The surface covered by the nanobody was a mostly helical face of the non-specific lipid-transfer protein from Coffea arabica, where isoleucine, leucine and tyrosine side chains lay among glutamines and glutamates. All structures and effects on binding here came from computation, so they are presumably sensible estimates, but none was measured.

Target sequence: MAKTTVHCYVWLIVATALIVRPSKAFDCIGAQQELIPCLSYLQAADPTPSIECCSGAQDVANSANSSKDDLQSACQCLKSAAQTYPDINYDNAKQLPALCNVNLNITIDPNIDCTKL

Starting nanobody: QVQLQESGGGLVQAGGSLRLSCAASGRIDSNTIFGWFRQAPGKEREFVATINWGNGKTYYTDSVKGRFTISRDNAKNTVYLQMNSLKPDDTAVYYCAAYVIRSVYSGSPRGLIYWGQGTQVTVSS

Here is the predicted structure of the unmutated complex.
Amino acid sequence: MAKTTVHCYVWLIVATALIVRPSKAFDCIGAQQELIPCLSYLQAADPTPSIECCSGAQDVANSANSSKDDLQSACQCLKSAAQTYPDINYDNAKQLPALCNVNLNITIDPNIDCTKL
Amino acid sequence: QVQLQESGGGLVQAGGSLRLSCAASGRIDSNTIFGWFRQAPGKEREFVATINWGNGKTYYTDSVKGRFTISRDNAKNTVYLQMNSLKPDDTAVYYCAAYVIRSVYSGSPRGLIYWGQGTQVTVSS
Repeated sequence: MAKTTVHCYVWLIVATALIVRPSKAFDCIGAQQELIPCLSYLQAADPTPSIECCSGAQDVANSANSSKDDLQSACQCLKSAAQTYPDINYDNAKQLPALCNVNLNITIDPNIDCTKL
Repeated sequence: QVQLQESGGGLVQAGGSLRLSCAASGRIDSNTIFGWFRQAPGKEREFVATINWGNGKTYYTDSVKGRFTISRDNAKNTVYLQMNSLKPDDTAVYYCAAYVIRSVYSGSPRGLIYWGQGTQVTVSS
């Protein structure tokens, strides 16, 4: 009984650790924080993105490109976030990855279907 | 709804220090991002620093790294900007902003941005 109970407890701990195994889920709040420096460019107040904007965009791209699930989550995050801010210039949003030399498979576009990425 | 009031601006000599405060009223949830921005005469408003209210994560514009520190005091609903080694180029009106960020999982209404009225910082040579 004691040996069997301890064995079952060990397997339960291992199983719960595997279930709760940390994965790198896309952090939507953190991504939005890092992209705040991009707002002046995205709202067409500045003609080019700043160094801080491009650094944030690179970090967001690295997180988004980690998996298909992360890419879809990033897409939903950024689509929803863009609707929060007034006067987003979507042409500037489209050009942002190229201007920052960032490989991002998402375009900030109010009509994007994030499920088809 | 959030209301923001900046204070602590003033005149200071180059090399000096100043601490700005941004007192927030109303409900502050853990998803709020606070920021400091500044606008010099004849220039666009520019990013200075942000802090995540919940986890304390910070970001800075390059020109202030190592000189400015953003911090928070959750008990006082206040965000600070400690400005050290001030330069004449730091002269501007400093604005506090709160970005209430909508979670993709909440189903809540869109996020909101709140701005303070600004506080003047003047750095003399």

Numbering runs sequentially along each chain, without antibody conventions. The binder's CDR1 and CDR2 lay along the target helix bearing I29, Q33 and I36, CDR3 reached across to target Y85, and the framework met target P37 and E52. Each mutant was compared with its parent, the best design up to that point.

The first mutant was T50N/I51N, in CDR2. Binder T50 had hydrogen-bonded to target Q33 and packed against I36, while I51 only grazed Q33. With these edits, the predicted association deteriorated sharply. No reliable binding pose emerged. Asparagine lacks threonine's methyl group, and losing I51 may have unsettled the loop's base, but the two effects could not be separated.

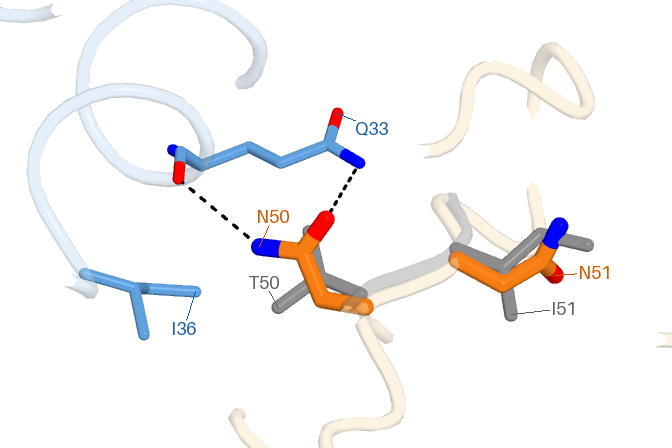
T50N/I51N near target Q33 and I36, with old side chains in gray, new ones in orange and target residues in blue. In every panel, a dashed line is a polar contact in that particular model; only those that persist from model to model count as bonds in the text.

In I33H/N52T, the binder's CDR1 residue I33 had rested on target Q33 and I36, and N52 in CDR2 had brushed I29 and Q33. Predicted binding weakened greatly. The complex could not be modelled with confidence, perhaps because a polar imidazole was a poor partner for target I36.

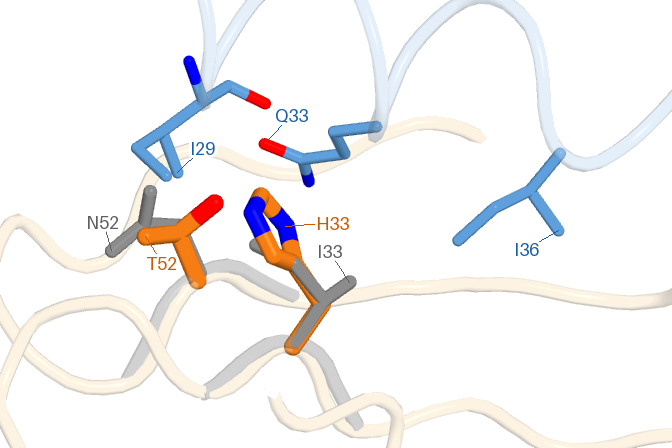
I33H/N52T laid onto the parent's pose, with target I29, Q33 and I36.

I101V/I113T changed two CDR3 isoleucines, the first lying against target I29 and Q32, the second against Y85. Introducing them left the predicted affinity about where it was, and the parent stayed. V101 kept both contacts, whereas T113 scarcely reached Y85. Valine apparently sufficed at 101, and close packing at 113 seemed dispensable.

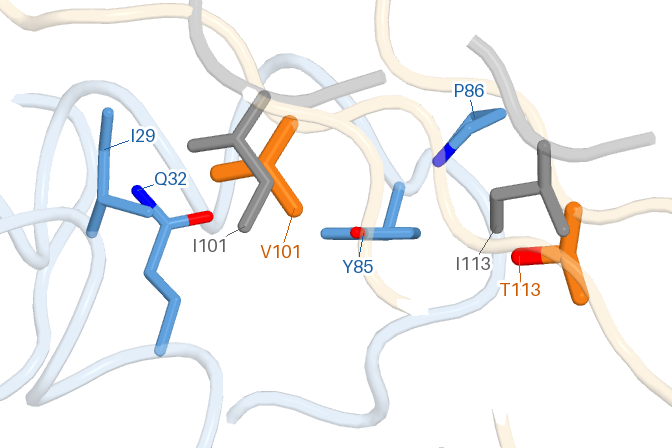
I101V/I113T with target I29, Q32, Y85 and P86.

K57T/T58H fell in CDR2, where the backbone of K57 had hydrogen-bonded to target Q33 and T58 had skimmed the same residue. Carrying this pair, the binder was predicted to bind far worse than the parent. It found no dependable pose. Threonine could in principle make the same backbone bond, so the contacts did not explain the loss.

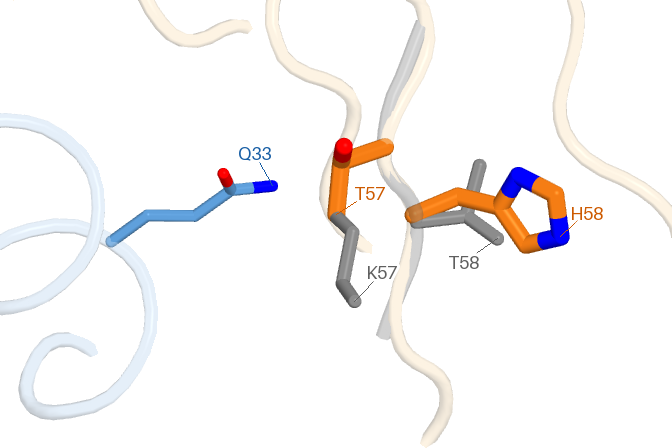
K57T/T58H laid onto the parent's pose, beside target Q33.

N31Y/I33Q/K57E replaced the CDR1 residues touching target I29, Q33 and I36, along with the CDR2 lysine whose backbone held Q33. The modelled association deteriorated severely. Again the placement was uncertain. Glutamine may have removed useful nonpolar surface, and glutamate may have been repelled by target E34, though neither edit was isolated.

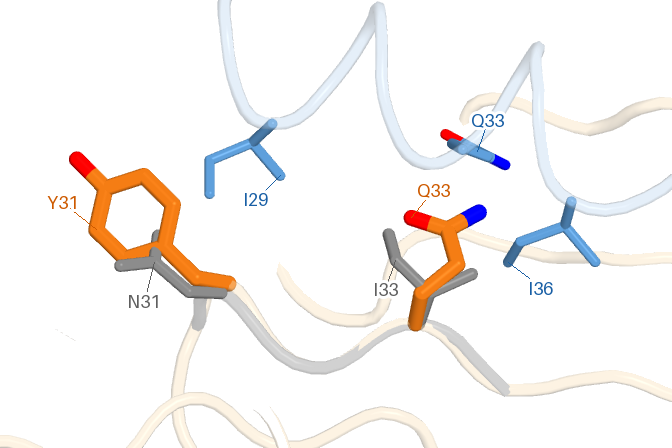
N31Y/I33Q laid onto the parent's pose, with target I29, Q33 and I36.

T50P/R102Q altered the CDR2 threonine that met target Q33 and I36, and a CDR3 arginine at the fringe of Q32. With these edits, computed binding weakened. The binder adopted a different pose, with P50 against target I36 and L39 and the backbone of Q102 bonded to Q32. Proline has no hydroxyl to offer Q33, and the new contacts seemingly did not compensate.

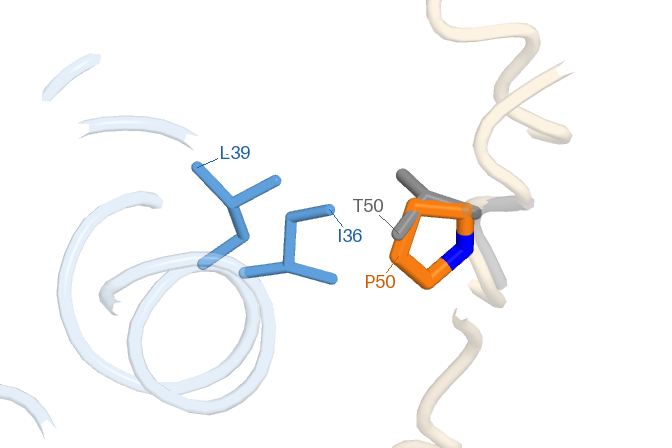
T50P with target I36 and L39, the parent laid onto the mutant's pose.

In N55D/V104T, N55 in CDR2 had made no lasting target contact, while V104 in CDR3 had packed against target C77. Introducing the pair lowered the predicted affinity. Neither new residue held a steady contact. Threonine is nearly valine's shape, so exchanging a methyl for a hydroxyl may have cost the packing, although D55 could also have contributed.

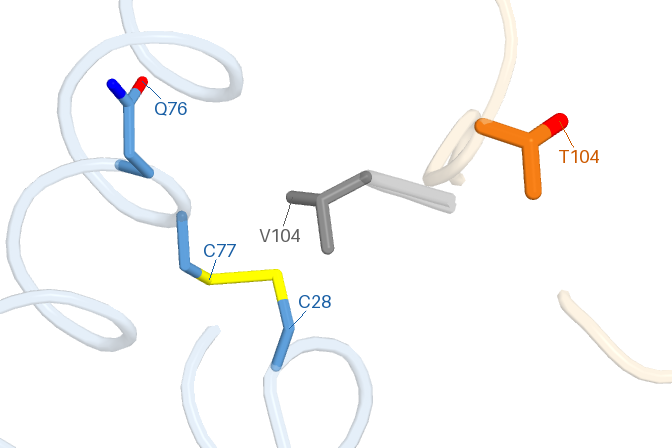
V104T with target C28, Q76 and C77.

S103D/Y105D changed two CDR3 residues that had no consistent contact with the target. Carrying both aspartates, the binder was predicted to bind better, and this mutant became the parent. The aspartates made no steady contacts either, but binder I33 now reached target I29, and the backbone of G111 bonded to T84. Any benefit was presumably indirect, through loop shape or charge.

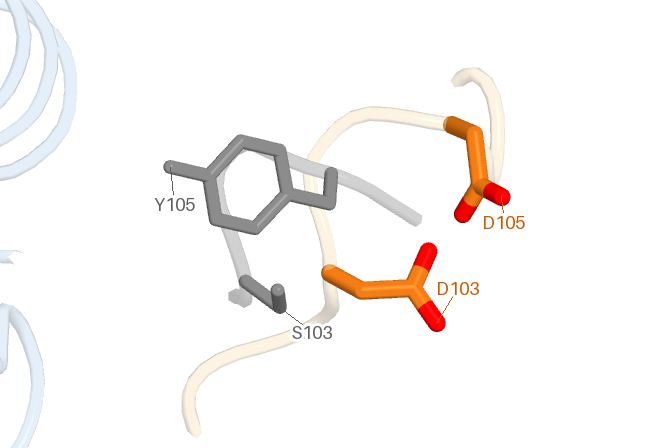
S103D/Y105D with the earlier binder laid onto the mutant's pose and no target residue close enough to be drawn.

Y99F/R110K made two conservative changes in CDR3. Y99 had sat against target I36, L39 and Y85, and R110 against Q83. The predicted association improved, and both edits were carried forward. F99 and K110 kept those partners. Binder V104 gained target Q76 and I113 gained P86, while the G111 bond disappeared. A ring without a hydroxyl may have suited the largely nonpolar patch better, but the credit belonged to the pair.

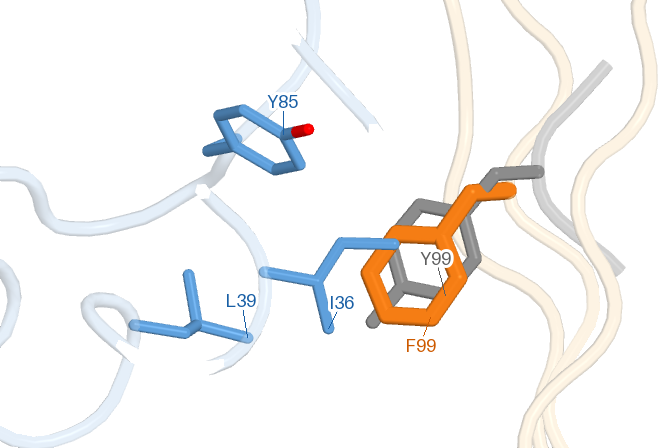
Y99F with target I36, L39 and Y85.

F99E/G111H replaced that ring on target I36, L39 and Y85, together with a CDR3 glycine that barely reached Q83 and T84. Modelled binding weakened drastically. The pose shifted, and E99 left I36 and L39 to hydrogen-bond with target Q32 and Y85. H111 lay against Q32, S80, A81 and T84, while binder I33 lost target I36. The added contacts were apparently a poor trade for the hydrophobic packing.

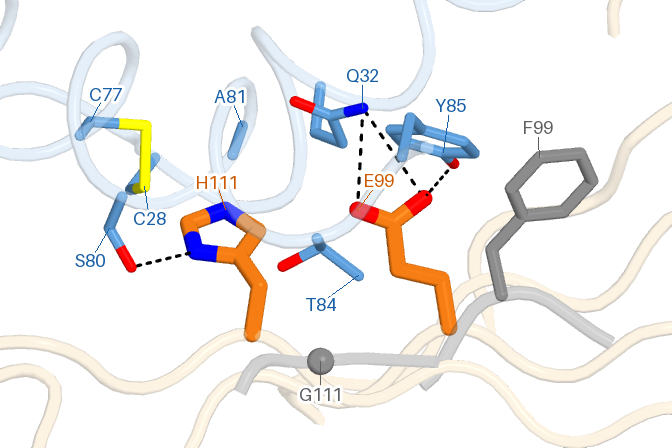
F99E/G111H with target residues including Q32, S80, A81, T84 and Y85.

F99Y/V104D restored tyrosine at the position facing target I36, L39 and Y85, and replaced the valine now resting on Q76 and S80. These edits lowered the expected affinity. In a shifted pose, Y99 moved to target I29, Q32 and T84, D104 had no stable partner, and binder I33 and F37 both lost target I36. Tyrosine had occupied the original patch in earlier designs, so I suspect the aspartate helped displace it.

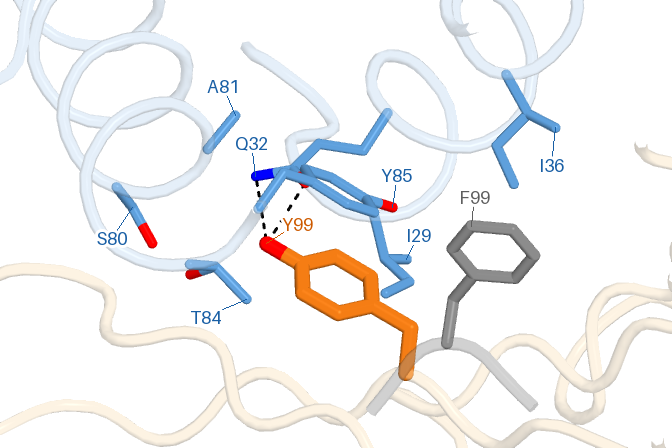
F99Y with target residues including I29, Q32, I36, T84 and Y85.

In T58W/K110R, T58 in CDR2 had only grazed target Q33, and K110 in CDR3 had leaned on Q83. The binder was predicted to bind much like the parent, which was retained. W58 remained peripheral, and R110 made no steady contact. There seemed to be room for bulk at 58, and little dependence on the packing at 110.

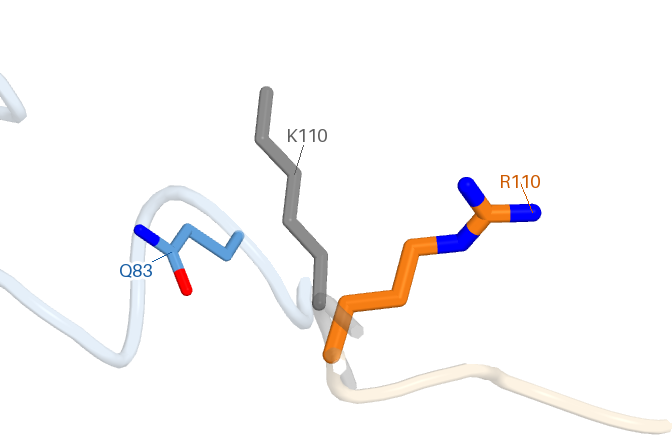
K110R beside target Q83.

P109G/L112H/I113L changed the far end of CDR3. P109 had no steady partner, L112 brushed target T84, and I113 lay on Y85 and P86. With all three edits, the computed association improved, giving a new parent. G109 and H112 added no contacts, L113 kept only Y85, and the binder's V104 and K110 lost their packing on target Q76 and Q83, respectively. The contacts did not account for the gain, though glycine may have let the loop relax.

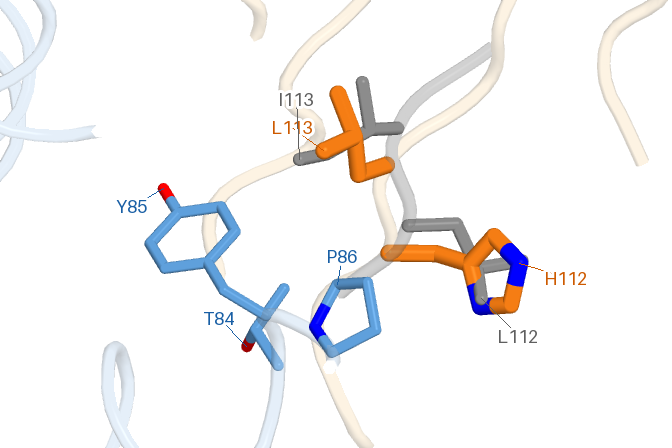
L112H/I113L with target T84, Y85 and P86.

G111L/H112L put leucines at two CDR3 positions that had lightly touched target T84. Predicted binding weakened. L111 packed against target T84 and Y85 and bonded to T84 through its backbone, while L112 made no lasting contact. The pose shifted, separating binder I33 from target I36 and I101 from Q32. Leucine had been tolerated at 112 before, so, as with histidine, a side chain at 111 may have levered the binder out of place.

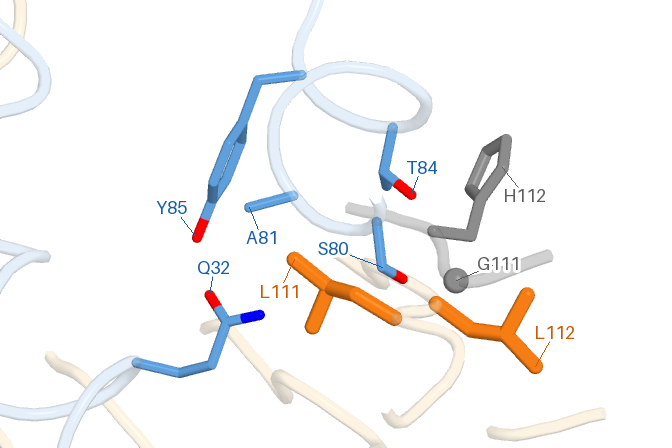
G111L/H112L with target Q32, S80, A81, T84 and Y85.

In Y59T/V104Y, Y59 in CDR2 had covered target Q33 and E34, while V104 in CDR3 had packed on S80 and Q83, its backbone bonded to S80. Introducing these edits kept the predicted affinity about level, so the parent stood. T59 retained only Q33, and binder K57 formed a salt bridge with E34. Y104 kept the backbone bond and lay against K79 and Q83. Both sites may have been tolerant, or a gain may have offset a loss.

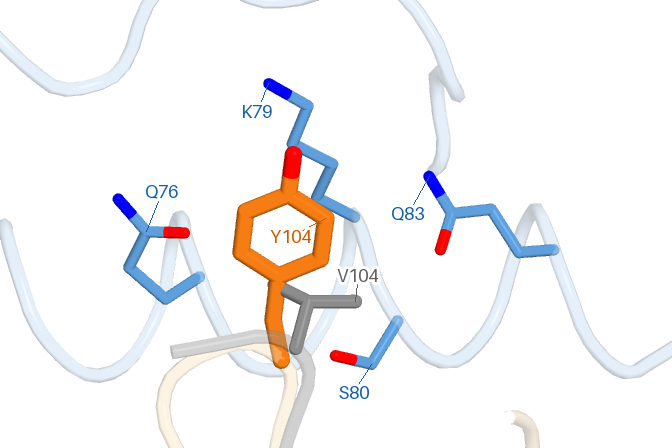
V104Y with target Q76, K79, S80 and Q83.

S30T/F99Q/I101L changed a CDR1 serine at the edge of target I29, the CDR3 ring on I36, L39 and Y85, and the isoleucine on I29 and Q32. Carrying them, the binder was predicted to bind far worse than the parent. T30 had no steady contact, and L101 kept both partners. Q99 behaved like the earlier glutamate, bonding to target Q32 and Y85 but abandoning I36 and L39, and binder I33 again lost I36. Since glutamine is neutral, the missing ring was a likelier common cause than charge.

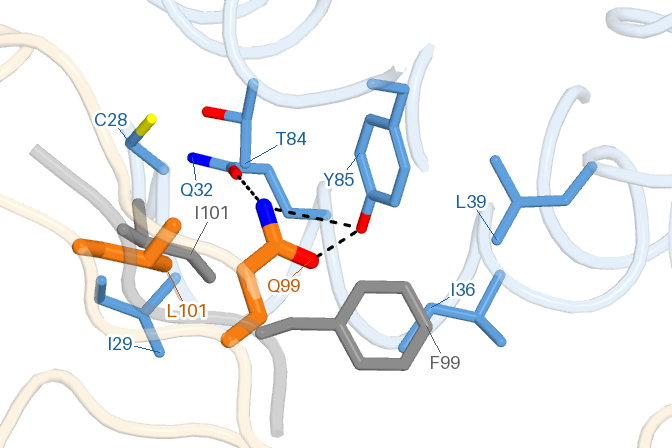
F99Q/I101L with target residues including I29, Q32, I36, L39 and Y85.

The best design overall carried Y99F/S103D/Y105D/P109G/R110K/L112H/I113L, all in CDR3. It had a confidently modelled interface and was predicted to bind far better than the starting nanobody.

Final nanobody: QVQLQESGGGLVQAGGSLRLSCAASGRIDSNTIFGWFRQAPGKEREFVATINWGNGKTYYTDSVKGRFTISRDNAKNTVYLQMNSLKPDDTAVYYCAAFVIRDVDSGSGKGHLYWGQGTQVTVSS

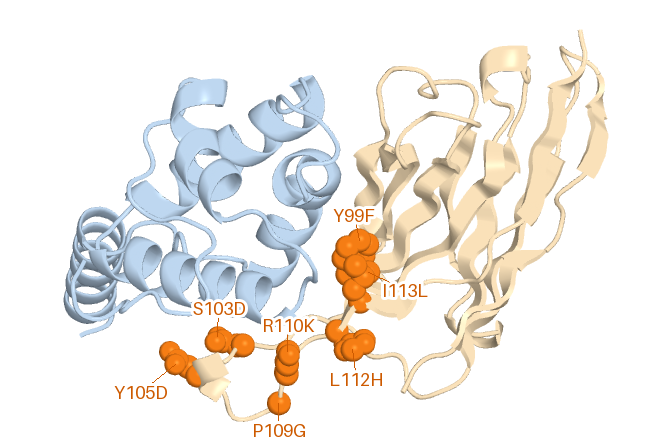
The whole final complex, with the target in pale blue, the binder in pale orange and side chains that differ from the start as orange spheres.

For this target, the predictions favored nonpolar cover over I36, L39 and Y85, supplied by an aromatic ring at binder position 99, phenylalanine in the best design, with I33 and F37 also on target I36. They favored an aliphatic residue at binder 101 against target I29 and Q32, and keeping T50 and K57, whose hydrogen bonds held target Q33. Around the edges, the binder's T61 and D62 bonded to target E52, and valine or tyrosine at 104 could lie along the helix at target S80 and Q83. The best CDR3 also had aspartates at 103 and 105, K110, H112, L113 and glycines at 109 and 111, though their individual contributions were unresolved.

The predictions disfavored mutants with polar replacements at binder 33, glutamate or glutamine at 99, small polar residues at 104, bulk at 111, or substitutions at 50 or 57, each seen only alongside other edits. New hydrogen bonds repeatedly failed to rescue predicted binding when the binder's I33 lost its packing against target I36.